Engineer: The target is the ATP synthase epsilon chain from Oceanirhabdus: MREFNIKIISTQGTFMEDKIEEIKLKDLDGKFSILSNHEARVVFIVPCRGEVVRKSSRETLFLSFGILNVDENGDVLITCEACEWKKDIDINRSKKSKERALNRIDKNKDGIDIQRAEKALMRALARIESVS

The starting nanobody, numbered sequentially along its chain, is: QVQLQESGGGLVQAGGSLRLSCAASGTISLILRMGWYRQAPGKERELVASINFKGSTNYADSVKGRFTISRDNAKNTVYLQMNSLKPEDTAVYYCAVRVIINTPGIRTYLYWGQGTQVTVSS

Modelled complex:
Amino acid sequence: MREFNIKIISTQGTFMEDKIEEIKLKDLDGKFSILSNHEARVVFIVPCRGEVVRKSSRETLFLSFGILNVDENGDVLITCEACEWKKDIDINRSKKSKERALNRIDKNKDGIDIQRAEKALMRALARIESVS
Amino acid sequence: QVQLQESGGGLVQAGGSLRLSCAASGTISLILRMGWYRQAPGKERELVASINFKGSTNYADSVKGRFTISRDNAKNTVYLQMNSLKPEDTAVYYCAVRVIINTPGIRTYLYWGQGTQVTVSS
């Protein structure tokens, strides 16, 4: 399968820069994939279990809120809040974050607090899913 | 869609007991809270008891010490044990389940059961 260049930047700096065959992520409409020769576009990413596909390997990662850009050459730039390889995810901290978020939603606090709790829940659920 | 299967109502004499059951099924990511409300003729629907995802409970003052709520997380089922029933407990009891669905974005939904009549004769 043909490769394309990808760069992923988070608030921590460059997460990866590589040539890959496919990246699988989620947006507001569900799961999507980028392959070589994909048309130019911009995609808003939601927290998800993602997958990077190379010629002979697949790697699972967590990727948080961000923007994916496919340029006219089919190369990909992602900027996101956070991303982590499966092996680096702290499952216990993720479960605690899930519980905190659920508690805040259950208490029916004001709208801004609920929105922050919902986003935190999305990140926590995606991290937990990425370790499975 | 979430579906609620209620059971356990009926007619009982004062001082008696009933056990209500409500099983939730369908497309459920997480159950945030389950419980029962009741509505007697001419009155507003009121909370009877609820239990959240951590097992924390809420009870109406009128039922404390007589009713016990519990849940079975593996079966997505909530139970209400009603002891020392009084004629004032006569009402239609509605199961209520708050669920969270992550597809995409977080959405919370409240589902109601069809209602189960509980009648306590003096």

Analyst: All structures and binding effects here are computed, not measured.

Engineer: Give me a call on I28L+L30P+G105D+Y109E: keep, cut, or indifferent? Binder Leu30 in CDR1 rests against target Lys98 and Leu102, Gly105 grazes target Met122, and Ile28 and Tyr109 make no steady contact.

Analyst: Cut; predicted binding worsens greatly, and no reliable complex emerges. Proline may distort CDR1, but any of the four mutations could contribute.

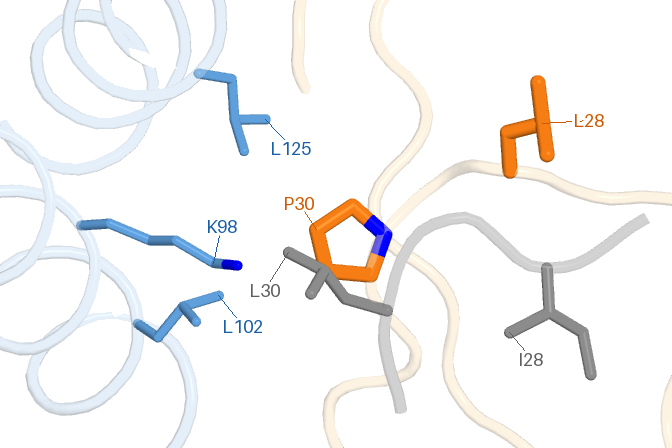
L30P and I28L near target Lys98 and Leu102, with old side chains gray, new ones orange and target residues blue. Throughout, dashed lines are the polar contacts of just the one model drawn; a bond that most other predictions lack is treated as absent in the text.

Engineer: Does L32V lose or gain affinity? This CDR1 leucine meets target Leu102, Ile105 and Asp106.

Analyst: It gains predicted affinity and becomes the working design. Valine keeps Ile105 and Asp106, while binder Thr108 now touches target Ile105 and hydrogen-bonds to Glu118. The smaller side chain may let CDR3 settle closer.

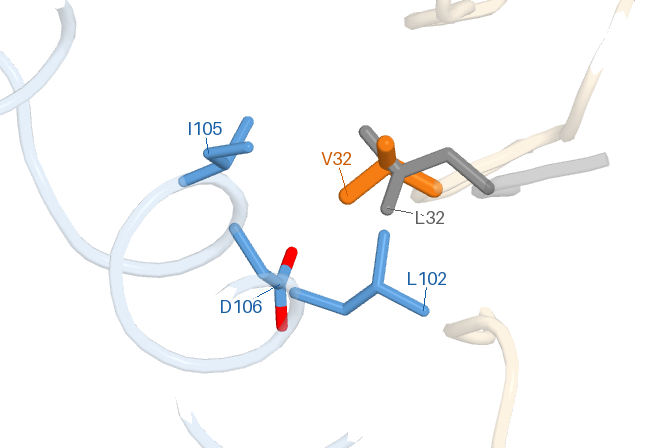
L32V beside target Leu102, Ile105 and Asp106.

Engineer: Does R33Y+N52H+F53G+P104I weaken or strengthen the grip? Binder Arg33 salt-bridges target Asp106, and Asn52 hydrogen-bonds to it. Phe53 covers target Glu99, Leu102 and Asn103; Pro104 meets target Leu28.

Analyst: It sharply weakens the modelled grip, leaving no dependable pose. Changing both polar partners of Asp106 while removing an aromatic ring probably costs too much.

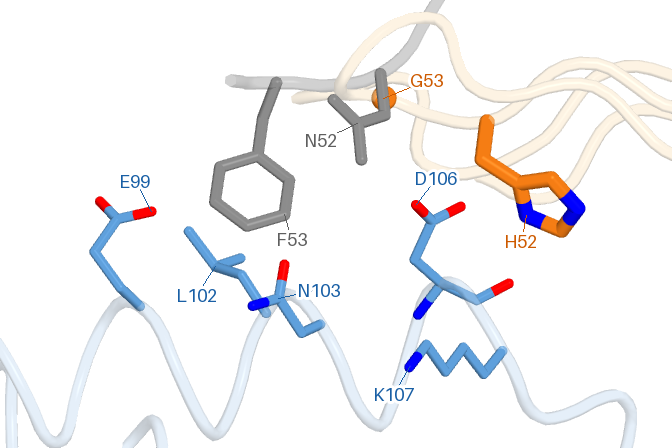
F53G and N52H near target Glu99, Leu102 and Asp106.

Engineer: Would V32L+I106V lose grip? Binder Val32 touches target Ile105 and Asp106; Ile106 in CDR3 contacts target Glu118, Leu121 and Met122.

Analyst: Yes, its predicted grip loosens. Val106 keeps those partners, but Leu32 trades Asp106 for Leu102, and binder Phe53 and Lys54 lose target Glu99. Undoing the earlier gain is the likelier cause.

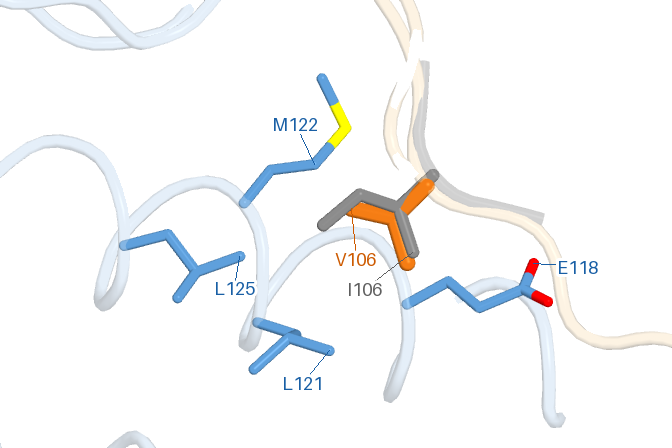
I106V beside target Glu118, Leu121 and Met122.

Engineer: Is P104G a gain-of-binding variant? This CDR3 proline leans on target Leu28.

Analyst: No, computed binding is about neutral, so proline stays. Glycine only skims target Lys26 through Leu28, Val46 and Met122, suggesting the ring contributes little.

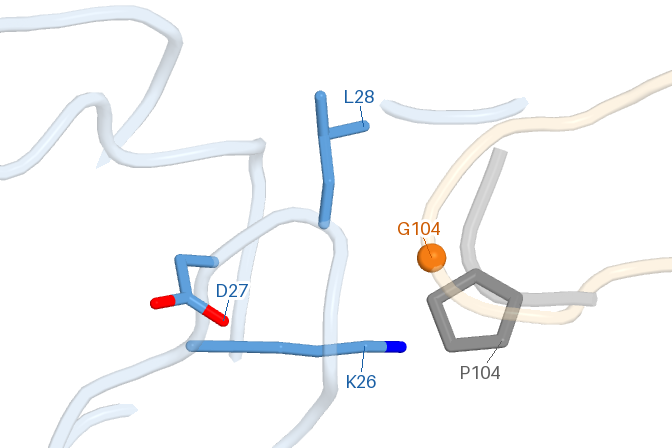
P104G near target Lys26, Asp27 and Leu28.

Engineer: Rate V32E+R33H as positive, negative, or null for affinity. Binder Val32 sits against target Ile105 and Asp106, and Arg33 pairs with Asp106.

Analyst: Strongly negative, most likely; no trustworthy complex is predicted. Glutamate could repel Asp106, while mostly uncharged histidine is a poor substitute for arginine.

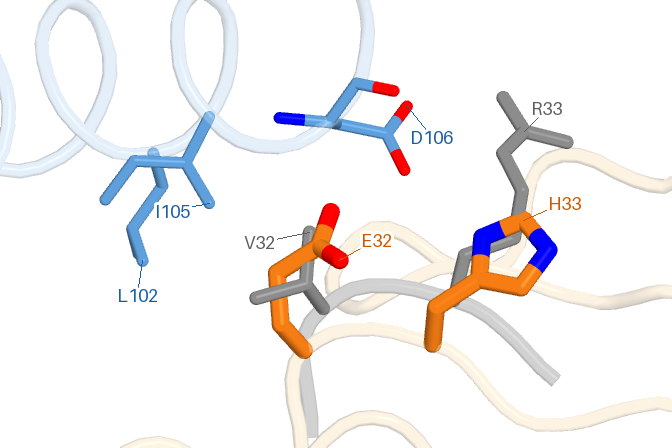
V32E and R33H beside target Ile105 and Asp106.

Engineer: Keep or cut N52H alone? This CDR2 asparagine hydrogen-bonds to target Asp106.

Analyst: Cut; predicted binding worsens. Histidine touches Asp106 without the hydrogen bond. Binder Val32 loses target Ile105, and Phe53 loses Glu99 and Asn103, so the bulkier ring may displace its neighbors.

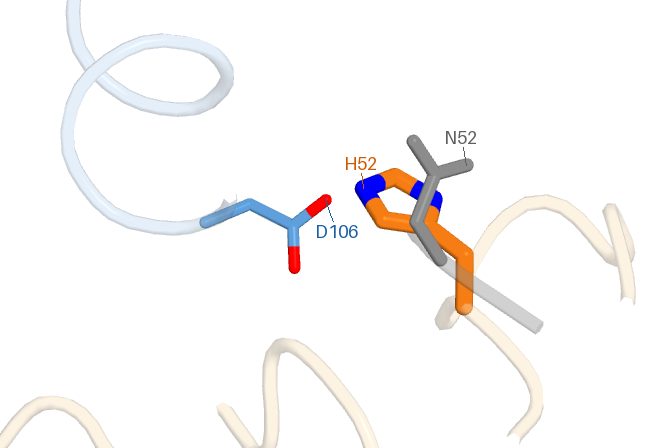
N52H beside target Asp106.

Engineer: Does R33I+P104K+I106P+R107S lose or gain affinity? Binder Arg33 pairs with target Asp106, Pro104 meets Leu28, Ile106 contacts Glu118, Leu121 and Met122, and Arg107 brushes Glu118.

Analyst: It loses much predicted affinity, and its placement is unresolved. Losing the salt bridge and forcing proline into CDR3 are both plausible causes.

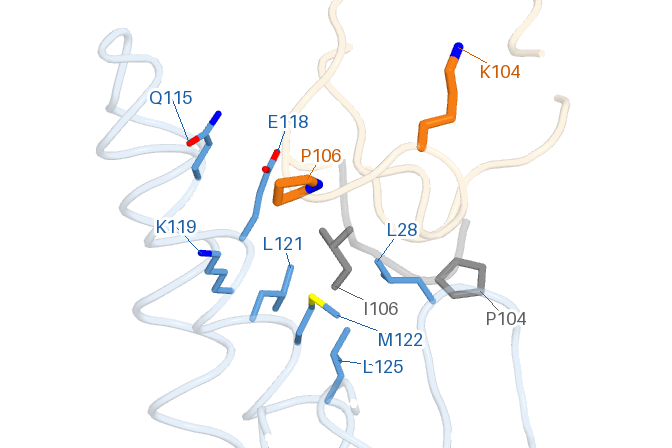
I106P and P104K, laid onto the earlier design's pose, near target Leu28, Glu118 and Met122.

Engineer: Does G105L+I106V weaken or strengthen the grip? In CDR3, Gly105 hardly reaches target Met122, while Ile106 lies against Glu118, Leu121 and Met122.

Analyst: It strengthens the modelled grip, and both mutations enter the working design. Leu105 reaches target Leu28, Val46 and Met122; Val106 keeps its predecessor's partners. Covering that hydrophobic patch probably helps, though leucine isn't tested alone.

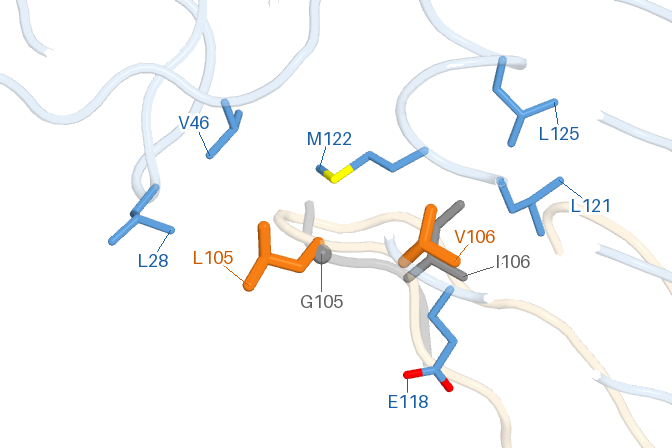
G105L and I106V near target Leu28, Val46, Leu121 and Met122.

Engineer: Would F53Y+P104R+L105V+T108A lose grip? Binder Phe53 covers target Glu99, Leu102 and Asn103; Pro104 meets Leu28; Leu105 spans Leu28, Val46 and Met122; Thr108 touches Ile105 and hydrogen-bonds to Glu118.

Analyst: Yes, its grip is expected to loosen. Tyr53 hydrogen-bonds to target Glu99, and Arg104 to the backbone of Leu28 and Asp29. But Val105 retains only Met122, Ala108 only a backbone bond to Glu118, and binder Leu30 loses Lys98. The new bonds may not repay the lost packing.

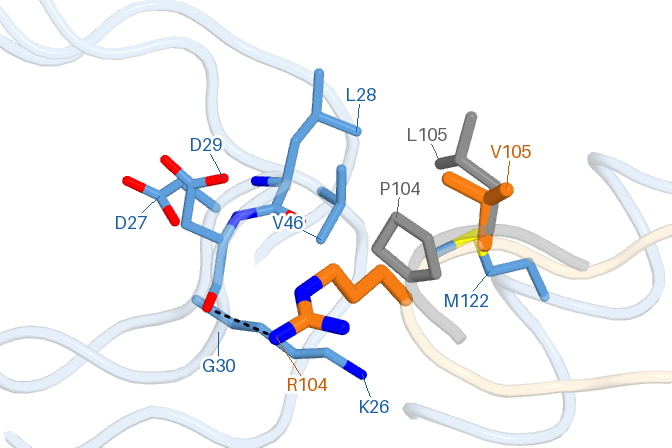
P104R and L105V near target Leu28, Asp29, Val46 and Met122.

Engineer: Is V32T+R33S a gain-of-binding variant? Binder Val32 contacts target Ile105 and Asp106, and Arg33 supplies the salt bridge to Asp106.

Analyst: No, predicted binding falls steeply. Both replacements make only faint contact, and binder Leu30 loses target Lys98. Serine is short and uncharged, while threonine probably suits hydrophobic Ile105 less than valine does.

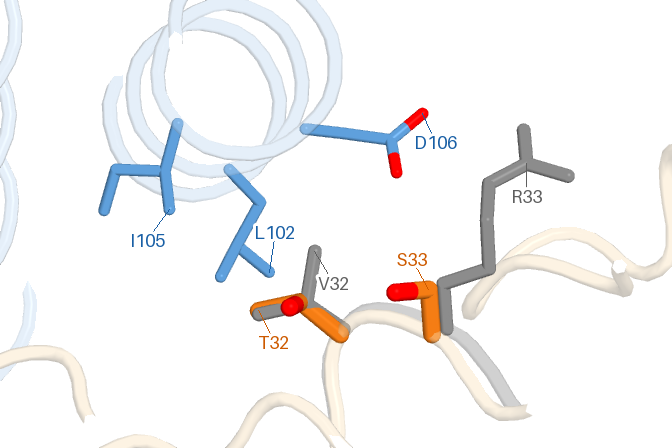
V32T and R33S beside target Ile105 and Asp106.

Engineer: How does V32I+F53P+K54Y+L105T rate for affinity? Binder Val32 meets target Ile105 and Asp106; Phe53 covers Glu99, Leu102 and Asn103; Lys54 salt-bridges Glu99; Leu105 spans Leu28, Val46 and Met122.

Analyst: Very negative, most likely, with no convincing pose predicted. Contact residues change in all three loops, so none can be singled out.

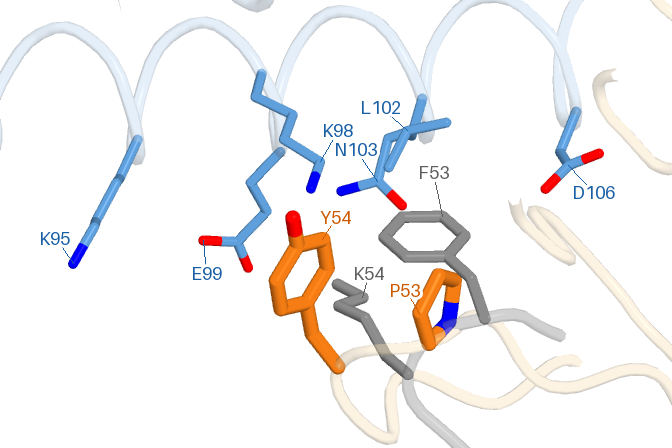
K54Y and F53P near target Glu99, Leu102 and Asn103.

Engineer: Keep or cut S56E+N102R+P104G+T108A? Binder Ser56 has no steady partner, Asn102 grazes target Lys26, Met122 and Leu125, Pro104 meets Leu28, and Thr108 engages Ile105 and Glu118.

Analyst: Keep; predicted binding improves, and all four join the working design. Arg102 lies along target Leu125 and salt-bridges Glu129, plausibly outweighing its proximity to positive Lys26 and Glu56's to negative Asp106. Gly104 makes only light contact, Ala108 retains the backbone bond to Glu118, and binder Leu105 loses Val46. Individual contributions remain uncertain.

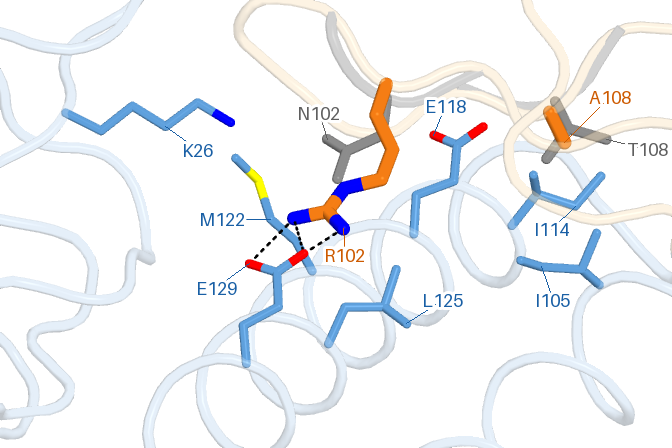
T108A and N102R near target Glu118, Leu125 and Glu129.

Engineer: Does R98Y+T103D lose or gain affinity? In CDR3, Arg98 brushes target Ile105 and Asn108, and Thr103 brushes Lys26.

Analyst: Neither, by prediction, so the working design stands. Tyr98 settles against target Ile105, Asp103 finds no steady partner, and binder Leu30 and Arg33 each add a contact. These contacts don't explain the flat result.

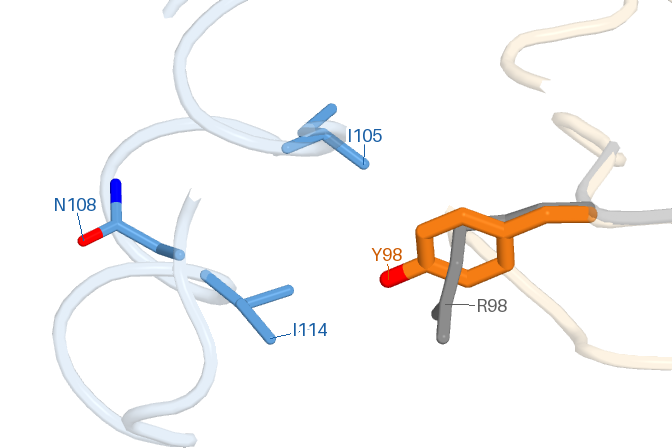
R98Y near target Ile105 and Asn108.

Engineer: Does N52G+F53L weaken or strengthen the grip? Binder Asn52 hydrogen-bonds to target Asp106, and Phe53 covers Glu99, Leu102 and Asn103.

Analyst: It weakens the predicted grip. Gly52 loses contact, Leu53 scarcely reaches Leu102, and binder Leu30, Val32 and Lys54 each lose a partner. The smaller residues probably leave CDR2 poorly seated against this helix.

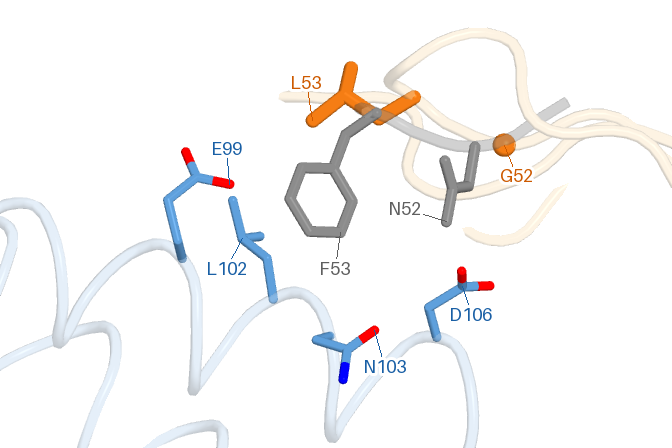
F53L and N52G near target Glu99, Leu102, Asn103 and Asp106.

Engineer: Which design is best overall?

Analyst: The one carrying L32V+S56E+N102R+P104G+G105L+I106V+T108A, with a confidently modelled interface and far better predicted binding than the start: QVQLQESGGGLVQAGGSLRLSCAASGTISLIVRMGWYRQAPGKERELVASINFKGETNYADSVKGRFTISRDNAKNTVYLQMNSLKPEDTAVYYCAVRVIIRTGLVRAYLYWGQGTQVTVSS

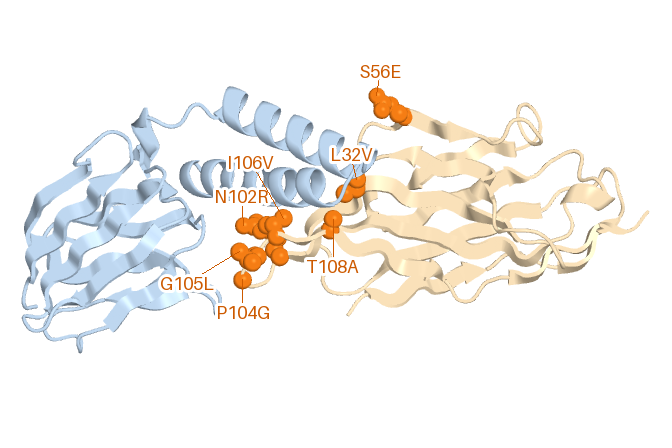
The final complex, with the target pale blue, the binder pale orange and side chains differing from the start as orange spheres.

Engineer: What does this target want from a binder?

Analyst: The predictions favor polar partners for target Asp106: arginine at binder position 33 and asparagine at 52. Around them, Leu30, a compact Val32, aromatic Phe53 and Ile100 cover the helical face bearing target Leu102 and Ile105, with Lys54 beside Glu99 and Asn103.

In CDR3, they favor leucine at 105 against target Leu28 and Met122, valine or isoleucine at 106 against Leu121 and Met122, and probably arginine at 102 reaching Glu129. Position 104 tolerates proline or glycine.

Avoid histidine at 52 and, more tentatively, bulkier or polar residues at 32, shrinking Phe53 or Leu105, and new prolines at contact positions. Every design replacing Arg33 fares far worse in prediction, though always alongside other mutations.